# Antibody mutations at the surface of very short patch repair endonuclease

A tryptophan on a β-strand is the landmark of this site on very short patch repair endonuclease, a DNA repair enzyme. Around it, strands, helices and loops offer a mixture of hydrophobic and charged side chains. The binder is an antibody Fv. All structures and binding effects here are computed rather than measured, and may be mistaken.

Target sequence: MDKLTPEQRHKNMQAVKSKDSKIELLLRQELWKRGLRYRKNTKSVFGHPDIAFIGKKVAVFCDSEFWHGYDWERRKTDIKSNKDFWISKIERNMARDREVNEYLSAHGWKVLRFWGKQIEKDAAGCADIIEDEVMGNG

Starting design: VH: EVQLVQSGAEVKKPGSSVKVSCKASGGDFGYVGFSWVRQAPGQGLEWMGGIVLRELTTNYAQKFQGRVTITADESTSTAYMELSSLRSEDTAVYYCARHPLLLKGAASWGQGTLVTVSS VL: NFMLTQPHSVSESPGKTVTISCTRSSGRFRKLSLYWYQQRPGSAPTTVIYHADKRPSGVPDRFSGSIDSSSNSASLTISGLKTEDEADYYCQSGIGILRNIVFGGGTKLTVL

Predicted starting complex, target first:
């Protein structure tokens, strides 16, 4: 049974967005420690990656599990409230993610997508992967 | 502890295709990748290609470009490798290896799948 | 494209130390794409070093890995050699996460 009011639904969305900002900040702090220089939230790159290294063509997305369909086949069946709305919204985001990945890859970009919990657990490890791609001259 | 179980041995005729599966169990899913590596009798290891699950990005060795297709099903933690236009020199043991790409984790290897190509 | 060159074979006595080299023909080794594998006859490979110098759980600390940037080579070092270390050893390198992966030709280690 769906028990959430519109106000409760809005409040839940605000809480998710606040957590997403915190996970992105953790990763950016690690990149700054390493002297890596990036553009944040750039509109000039298709898909508006959270972090972009334009010269090196590395795009980084900090994906919230809630919005981007982590473990989606299981989580899809767990949705109790306003099922059509949430399923439609999350699946649209997943389709957008695929579209962005395909476009950027076709235009020479390396796309990196990290789950929020991976960043929270080990932002340094995520930054290691980013640094490897950015500094990776053969 | 991650365990990789591959599909069983196959005998194929030249010109046909083979599809090998590799199912991972007992590990977390996250930022991981799968590699496919083959070993002809008495020979060394040869990388065929790989896939990164979150991005679904595939990369193939140039030698196999056009003949190999690597796919994955994230919900079942299963990777697949299909090799087409088989020849006798494709007779080999085919291994999958799972890479936990973030941090503390060695590649885990499957048991191998013998594919024999003979007329 | 690049190649990885390993000696075909090495041998050493029990209790001694052996180093197996892996030289990359062009471009630098990338830490996150550098692996060492052990393969005993009739068995699947197992990982003994990942990310250039890290040991998986269960691999003895007598196994170590390193990179020498000046010679553009990676090394697997096995100290306190045991007869059970007798196997083929392969290095693996690439130009990114699962991109352009190359294996060395393998090194047969004999413990005499």
């Amino acid at each position: 049974m769906d028990k959430l009011t519109p106000e409760q639904r809005h409040k839940n969305m605000q809480a998710v967005k606040s957590k997403d900002s915190k996970i992105e900040l953790l990763l950016r702090q690690e990149l700054w420690k390493r002297g890596l220089r990036y553009r944040k939230n750039t509109k000039s790159v298709f898909g508006h990656p959270d972090i972009a290294f334009i010269g090196k063509k590395v795009a980084v997305f900090c994906d919230s599990e809630f919005w981007h369909g982590y473990d989606w086949e299981r989580r899809k069946t767990d949705i109790k409230s306003n099922k059509d709305f949430w399923i439609s919204k999350i699946e649209r985001n997943m389709a957008r993610d695929r579209e962005v990945n395909e476009y950027l890859s076709a235009h020479g970009w390396k796309v990196l997508r990290f789950w929020g919990k991976q960043i929270e657990k080990d932002a340094a490890g995520c930054a290691d992967i980013i640094e490897d791609e950015v500094m990776g001259n053969g | 502890e991650v365990q990789l179980v591959q599909s069983g041995a196959e005998v194929k005729k030249p010109g046909s295709s083979v599809k090998v599966s590799c199912k991972a169990s007992g590990g977390d899913f996250g930022y991981v990748g799968f590699s496919w590596v083959r070993q002809a009798p008495g020979q060394g290891l040869e990388w065929m290609g790989g896939i990164v699950l979150r991005e679904l990005t595939t990369n193939y060795a140039q030698k196999f470009q056009g003949r190999v297709t690597i796919t994955a099903d994230e919900s079942t933690s299963t990777a697949y490798m299909e090799l087409s236009s088989l020849r006798s020199e494709d007779t080999a043991v085919y291994y999958c290896a799972r890479h936990p790409l973030l941090l503390k984790g060695a590649a885990s290897w499957g048991q191998g799948t013998l594919v024999t190509v003979s007329s | 494209n690049f190649m990885l060159t390993q000696p075909h074979s090495v041998s050493e006595s029990p209790g001694k130390t052996v180093t197996i080299s892996c030289t990359r023909s062009s471009g630098r080794f990338r830490k996150l794409s550098l692996y060492w594998y052990q393969q005993r006859p009739g068995s699947a490979p197992t990982t003994v070093i990942y990310h250039a110098d890290k040991r998986p759980s269960g691999v003895p600390d007598r196994f170590s890995g390193s990179i020498d940037s000046s010679s553009n080579s990676a090394s697997l070092t096995i100290s306190g050699l045991k007869t059970e270390d007798e196997a083929d050893y392969y290095c693996q390198s690439g130009i990114g996460i699962l991109r352009n992966i190359v294996f060395g030709g393998g090194t047969k280690l004999t413990v005499l």

Numbering runs sequentially along each chain, without an antibody numbering scheme.

## Trial 1: heavy-chain p.Leu101Ile + light-chain p.Arg28Lys

Heavy-chain Leu101 in CDR-H3 grazes target Ile129, and light-chain Arg28 in CDR-L1 grazes target Asn137. Against the starting design, the pair is predicted to leave binding about unchanged.

Ile101 keeps the faint contact, Lys28 loses it, and heavy-chain Phe29 gains a backbone hydrogen bond to target Tyr70. Such conservative swaps probably alter too little to matter, and neither is kept.

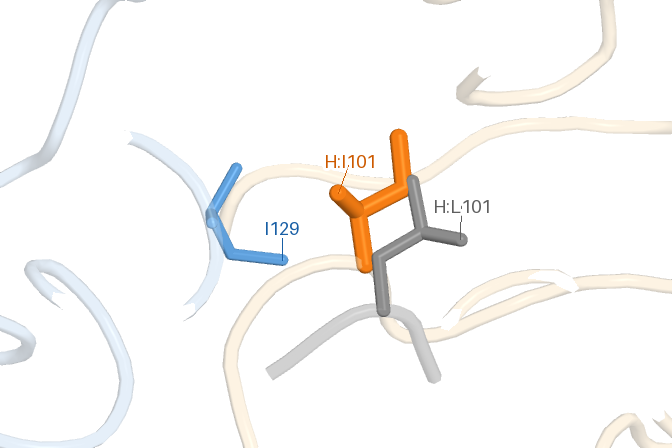
Heavy-chain p.Leu101Ile beside target Ile129, with the old side chain gray, the new one orange and the target blue. Dashes in these pictures mark polar contacts in a single prediction; some don't hold up in repeat predictions, and the text doesn't count them.

## Trial 2: heavy-chain p.Leu103Lys

Leu103 in CDR-H3 has no lasting contact with the target. Following this mutation, the target is expected to be bound about as well as before.

The lysine only brushes target Asp122, forming no salt bridge despite the opposite charges. The starting design stays.

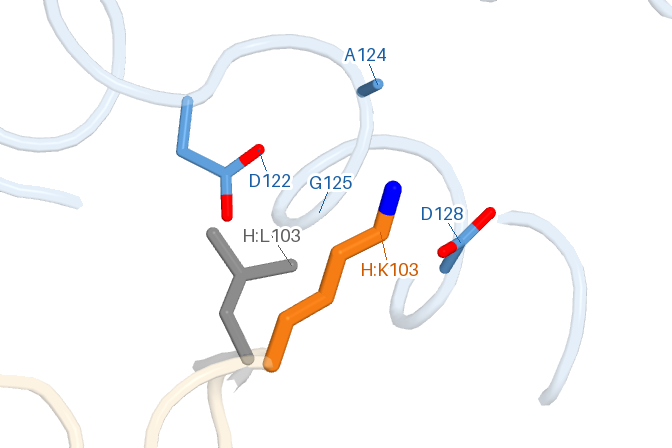
Heavy-chain p.Leu103Lys with target Asp122, Ala124, Gly125 and Asp128.

## Trial 3: light-chain p.Gly96Ala + p.Arg99Ala

In CDR-L3, Gly96 lightly touches target Glu133, as Arg99 does target Lys110. Modelling estimates that the two alanines diminish binding.

The variant cannot be placed reliably on the target and is dropped. Losing glycine's flexibility or arginine's charge could be responsible, but this trial cannot separate them.

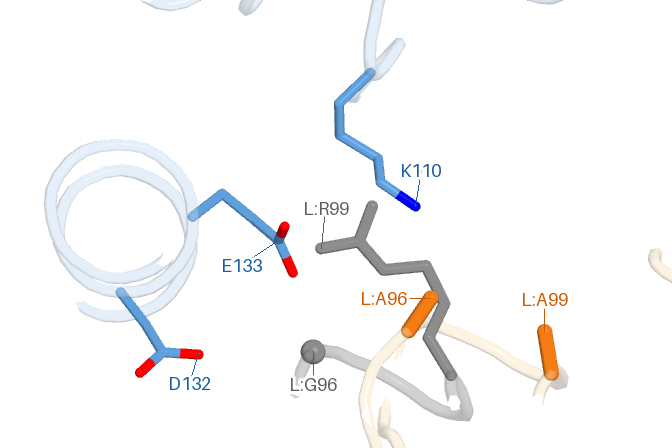
Light-chain p.Gly96Ala + p.Arg99Ala with target Lys110, Asp132 and Glu133.

## Trial 4: heavy-chain p.Arg54Asp

Arg54 in CDR-H2 forms salt bridges with target Asp63 and Asp97, and lies against target Trp115 and the like-charged Arg113. The mutation greatly weakens predicted binding.

No dependable pose emerges. An aspartate would presumably replace attraction to the target's aspartates with repulsion, while offering the tryptophan less surface. Arg54 stays.

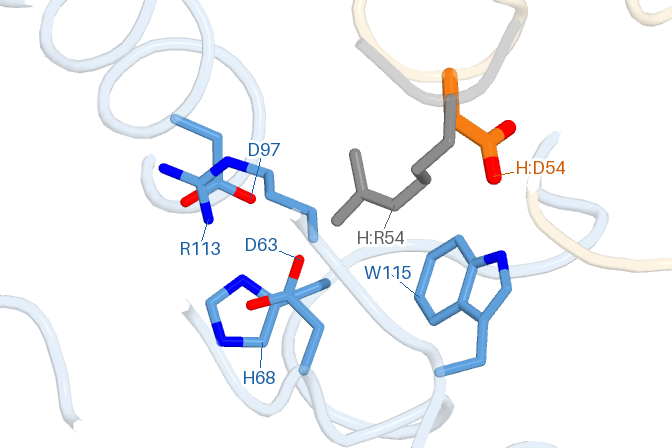
Heavy-chain p.Arg54Asp laid onto the earlier design's pose, with target Asp63, Asp97, Arg113 and Trp115.

## Trial 5: light-chain p.Ile95Glu

Ile95 in CDR-L3 makes no sustained contact with the target. With glutamate installed, the antibody is predicted to be a superior binder.

Glu95 makes none either, so the contacts do not explain the gain. This becomes the best design so far.

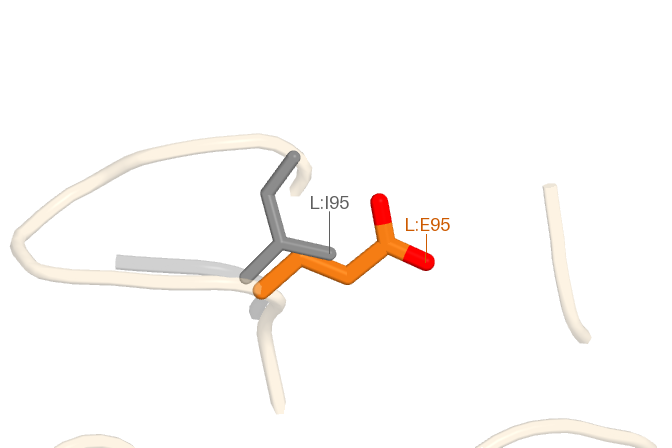
Light-chain p.Ile95Glu, with no target residue near enough to draw.

## Trial 6: heavy-chain p.Phe29Tyr + light-chain p.Gly96Leu

Heavy-chain Phe29 in CDR-H1 rests on target Tyr70, while light-chain Gly96 now skims target Asp132. Against the best design so far, the pair is predicted to give a poorer binder.

Tyr29 hydrogen-bonds to target Glu65 and contacts target Tyr70, Trp115, Lys117 and Gln118, while Leu96 meets target Ile129. However, light-chain Glu95 ends up near target Glu133, and repulsion may offset the extra packing. Both mutations are discarded.

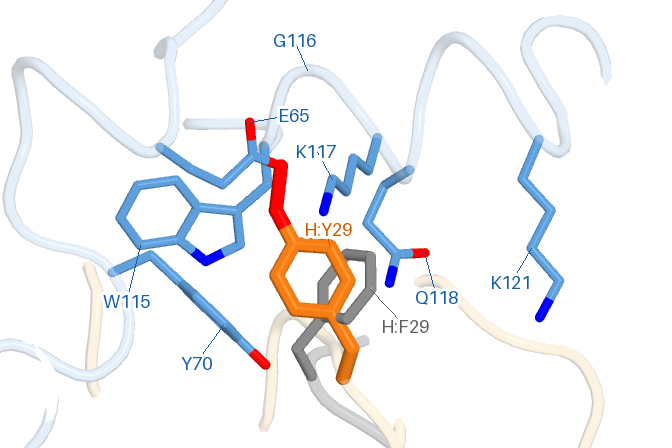
Heavy-chain p.Phe29Tyr with target Glu65, Tyr70, Trp115, Lys117 and Gln118.

## Trial 7: heavy-chain p.Phe29Leu + light-chain p.Leu32Arg

Heavy-chain Phe29 contacts target Tyr70, and light-chain Leu32 in CDR-L1 lies along a target helix at Asp128, Ile129 and Asp132. Following these mutations, the target is expected to be bound less well than by the best design so far.

The pose shifts. Arg32 forms a salt bridge with target Asp122 and contacts Ala124, while Leu29 only grazes target Asp71 and Arg74. The new bridge may not repay the lost packing, and neither mutation is kept.

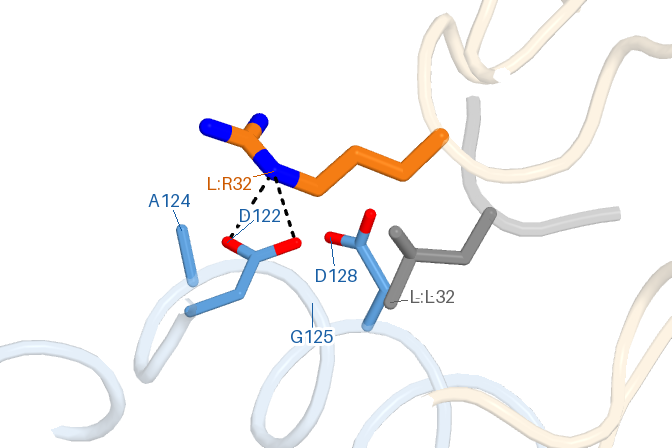
Light-chain p.Leu32Arg, with the old binder laid onto the new pose, near target Asp122, Ala124, Gly125 and Asp128.

## Trial 8: heavy-chain p.Asp28Glu + p.Thr58Ala

Asp28 in CDR-H1 forms a salt bridge with target Lys121, whereas Thr58 in CDR-H2 has no regular target partner. Together, the mutations improve predicted binding.

Neither new residue holds the target steadily, but light-chain Ile97 gains a backbone hydrogen bond to target Glu133. The benefit may therefore be indirect. Both mutations are carried forward.

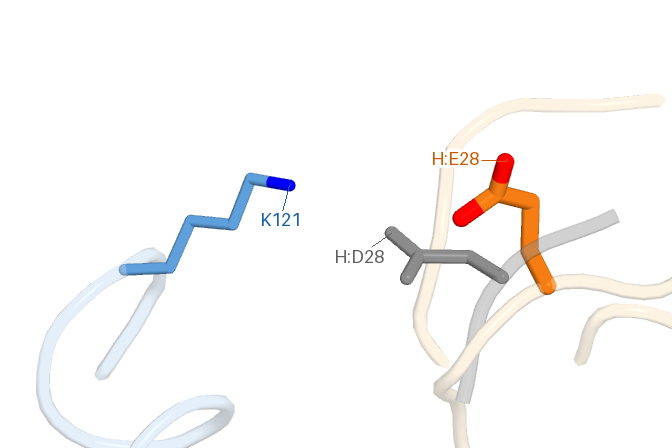
Heavy-chain p.Asp28Glu with target Lys121.

## Trial 9: heavy-chain p.Glu28Asp + p.Phe29Ser + p.Glu55Ile + p.Gly105Gln

Glu55 in CDR-H2 hydrogen-bonds to the backbone of target Arg113, and Phe29 rests on target Tyr70. Glu28 and CDR-H3's Gly105 lack stable target contacts. With all four mutations installed, the antibody is computed to surpass the best design so far.

Ile55 nestles against target Asn101, Val111, Leu112 and Arg113, with a backbone hydrogen bond to Asn101. Ser29 merely brushes target Tyr70, while Asp28 and Gln105 find no steady partner. Heavy-chain Thr57 now meets target Ser105, and light-chain Ile97 leans on target Glu133, although heavy-chain Arg54 loses its bridge to target Asp97.

Isoleucine plausibly suits this partly hydrophobic strand, but the credit belongs to the whole set, which is kept.

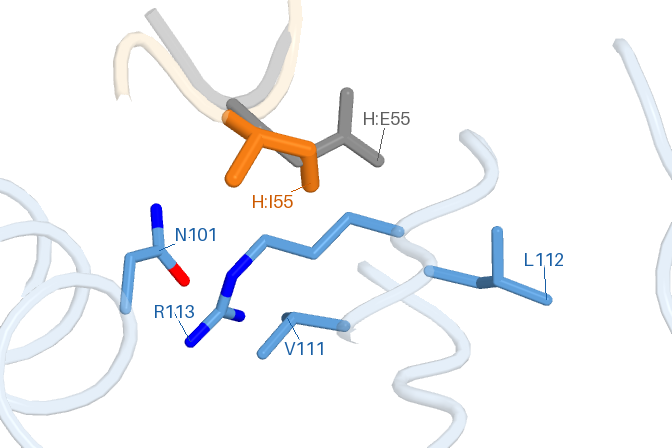
Heavy-chain p.Glu55Ile with target Asn101, Val111, Leu112 and Arg113.

## Trial 10: heavy-chain p.Ser29Asn + light-chain p.Arg99Asn

Heavy-chain Ser29 grazes target Tyr70. Light-chain Arg99 now lies against target Lys110 and forms a salt bridge with target Glu133. Against the best design so far, predicted binding is about unchanged.

Asn29 disengages, and Asn99 only skims target Lys110. Light-chain Arg30 picks up a bridge to target Glu133, possibly compensating. The pair is not adopted.

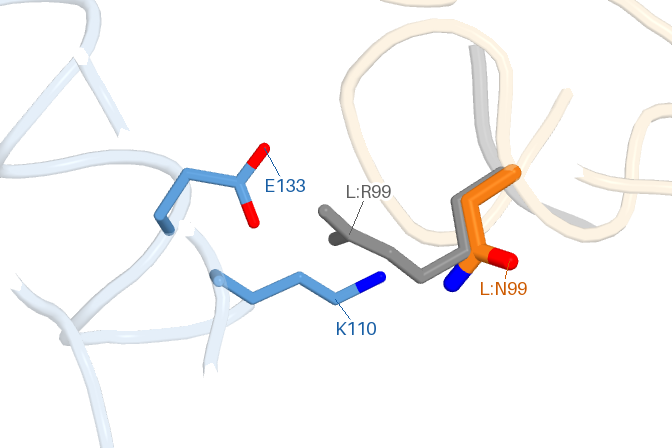
Light-chain p.Arg99Asn with target Lys110 and Glu133.

## Trial 11: light-chain p.Arg99Ser

Here Arg99, the partner of target Lys110 and Glu133, changes alone. Afterward, the target is expected to be bound about as well as by the best design so far.

Serine retains just a slight touch on target Lys110, suggesting that this salt bridge is dispensable. Exposed ion pairs often contribute little because water competes for both charges. Arg99 remains.

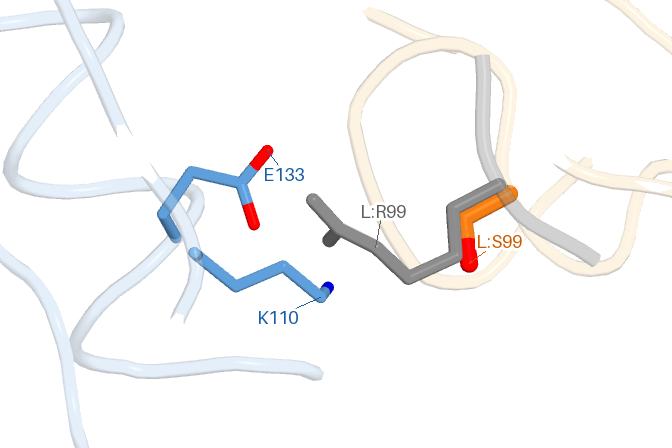
Light-chain p.Arg99Ser with target Lys110 and Glu133.

## Trial 12: heavy-chain p.Arg54Val + light-chain p.Arg28Gln

Heavy-chain Arg54 still bridges to target Asp63 and contacts target Arg113 and Trp115. Light-chain Arg28 brushes target Asn137. Modelling estimates that the pair diminishes binding.

Val54 preserves the packing but loses the bridge, Gln28 has no steady partner, and heavy-chain Ile55 slips off target Leu112. Read alongside trial 4, this suggests that arginine's charge matters, although valine is not tested alone. The pair is dropped.

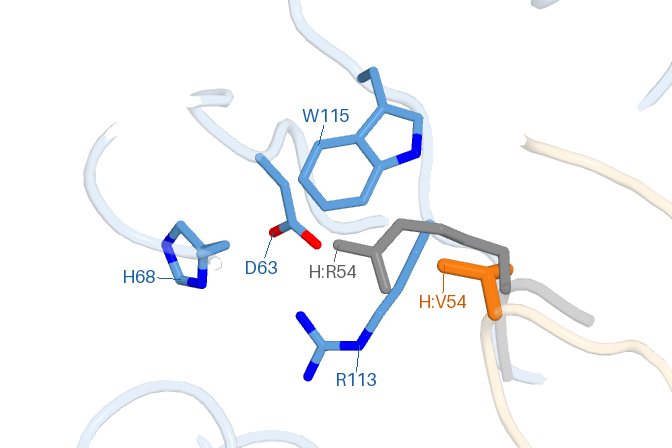
Heavy-chain p.Arg54Val with target Asp63, His68, Arg113 and Trp115.

## Trial 13: heavy-chain p.Ser29Phe + light-chain p.Leu32Arg

Heavy-chain Ser29 skims target Tyr70, and light-chain Leu32 covers target Asp128, Ile129 and Asp132. The mutations have little effect on predicted binding.

Phe29 finds no lasting contact. Arg32 forms salt bridges with target Asp128 and Asp132 but leaves Ile129, and heavy-chain Leu102 loses target Phe114. Charge pairing may roughly balance lost packing. Compared with trial 7, arginine's fit seems to depend on the surrounding design. Neither mutation is kept.

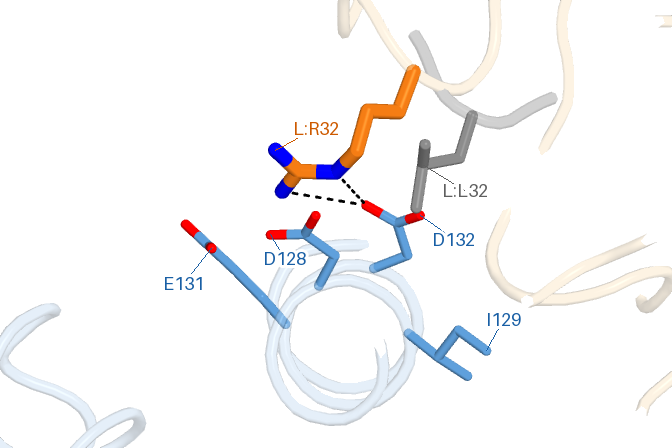
Light-chain p.Leu32Arg with target Asp128, Ile129, Glu131 and Asp132.

## Trial 14: heavy-chain p.Pro100Asp + p.Leu103Phe

Neither of these CDR-H3 residues consistently touches the target. With both mutations installed, the antibody is predicted to outperform the best design so far.

Phe103 lies against target Lys121, whose long aliphatic stem can suit an aromatic ring, while Asp100 has no steady target contact. Elsewhere in the heavy chain, Gly30 gains a backbone hydrogen bond to target Gln118, Tyr31 reaches target Leu112, and Leu101 settles onto target Ile129, though Leu102 loses target Phe114. Either mutation could help reseat the loop, and both are kept.

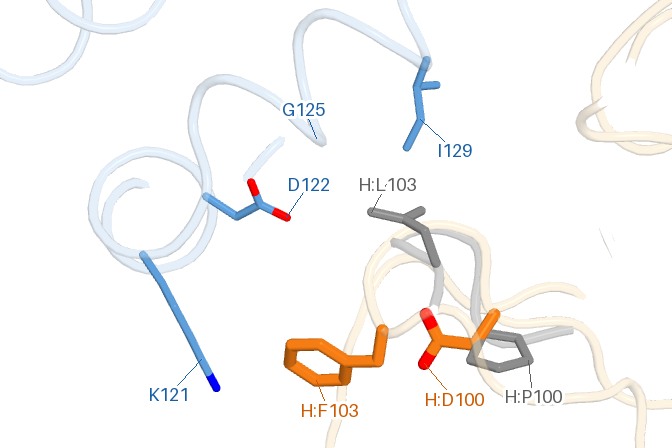
Heavy-chain p.Pro100Asp + p.Leu103Phe with target Lys121, Asp122, Gly125 and Ile129.

## Trial 15: light-chain p.Ile97Ala

Ile97 in CDR-L3 leans on target Glu133 and makes a backbone hydrogen bond to it. With alanine installed, the antibody is expected to be roughly equivalent to the best design so far.

The packing disappears but the hydrogen bond survives, and light-chain Arg30 gains one to the backbone of target Met135. The larger side chain therefore seems optional. The mutation is not adopted.

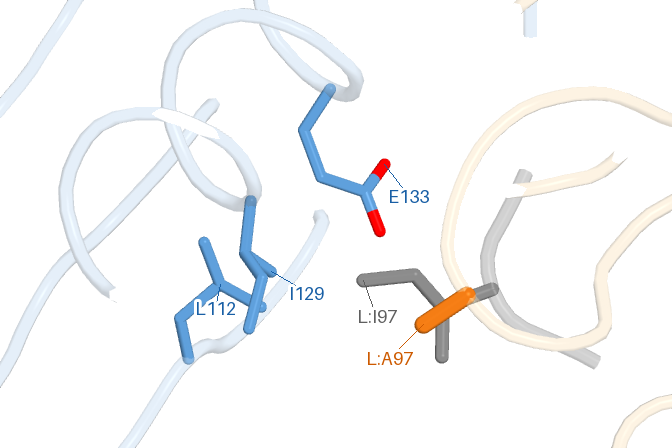
Light-chain p.Ile97Ala with target Leu112, Ile129 and Glu133.

## The final design and what the target wants

The best design overall comes from trial 14 and is predicted to bind far better than the start, with a confidently modelled interface. It carries heavy-chain p.Phe29Ser + p.Glu55Ile + p.Thr58Ala + p.Pro100Asp + p.Leu103Phe + p.Gly105Gln and light-chain p.Ile95Glu.

Final design: VH: EVQLVQSGAEVKKPGSSVKVSCKASGGDSGYVGFSWVRQAPGQGLEWMGGIVLRILTANYAQKFQGRVTITADESTSTAYMELSSLRSEDTAVYYCARHDLLFKQAASWGQGTLVTVSS VL: NFMLTQPHSVSESPGKTVTISCTRSSGRFRKLSLYWYQQRPGSAPTTVIYHADKRPSGVPDRFSGSIDSSSNSASLTISGLKTEDEADYYCQSGEGILRNIVFGGGTKLTVL

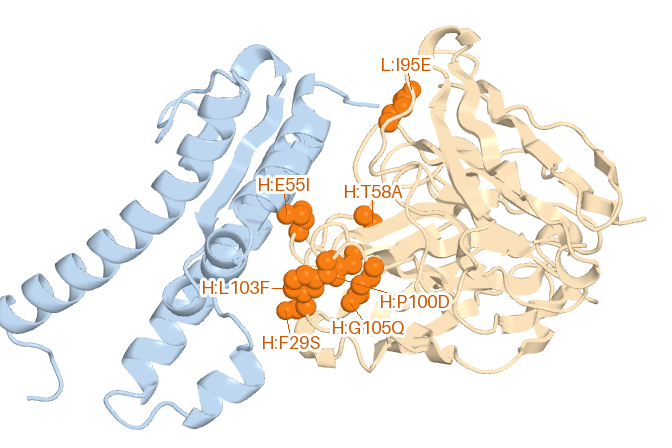
The whole final complex, with the target pale blue, the binder pale orange and side chains that differ from the start as orange spheres.

The predictions favor arginine at heavy-chain 54, paired with target Asp63 beside Trp115. They also favor designs with a branched hydrophobic residue at heavy-chain 55, against the target's Val111–Arg113 strand, and an aromatic one at heavy-chain 103, against target Lys121, though each arrives with other mutations. Glutamate at light-chain 95 helps without an evident contact.

Hydrophobic heavy-chain Tyr31, Leu101 and Leu102 and light-chain Leu32 surround target Ile129, while light-chain Arg30 supplies positive charge to target Asp132 and Glu133. Light-chain positions 97 and 99 tolerate smaller side chains.

Above all, the predictions argue against an acidic residue at heavy-chain 54. More tentatively, they discourage valine there and replacement of light-chain Gly96, both seen only in paired mutations.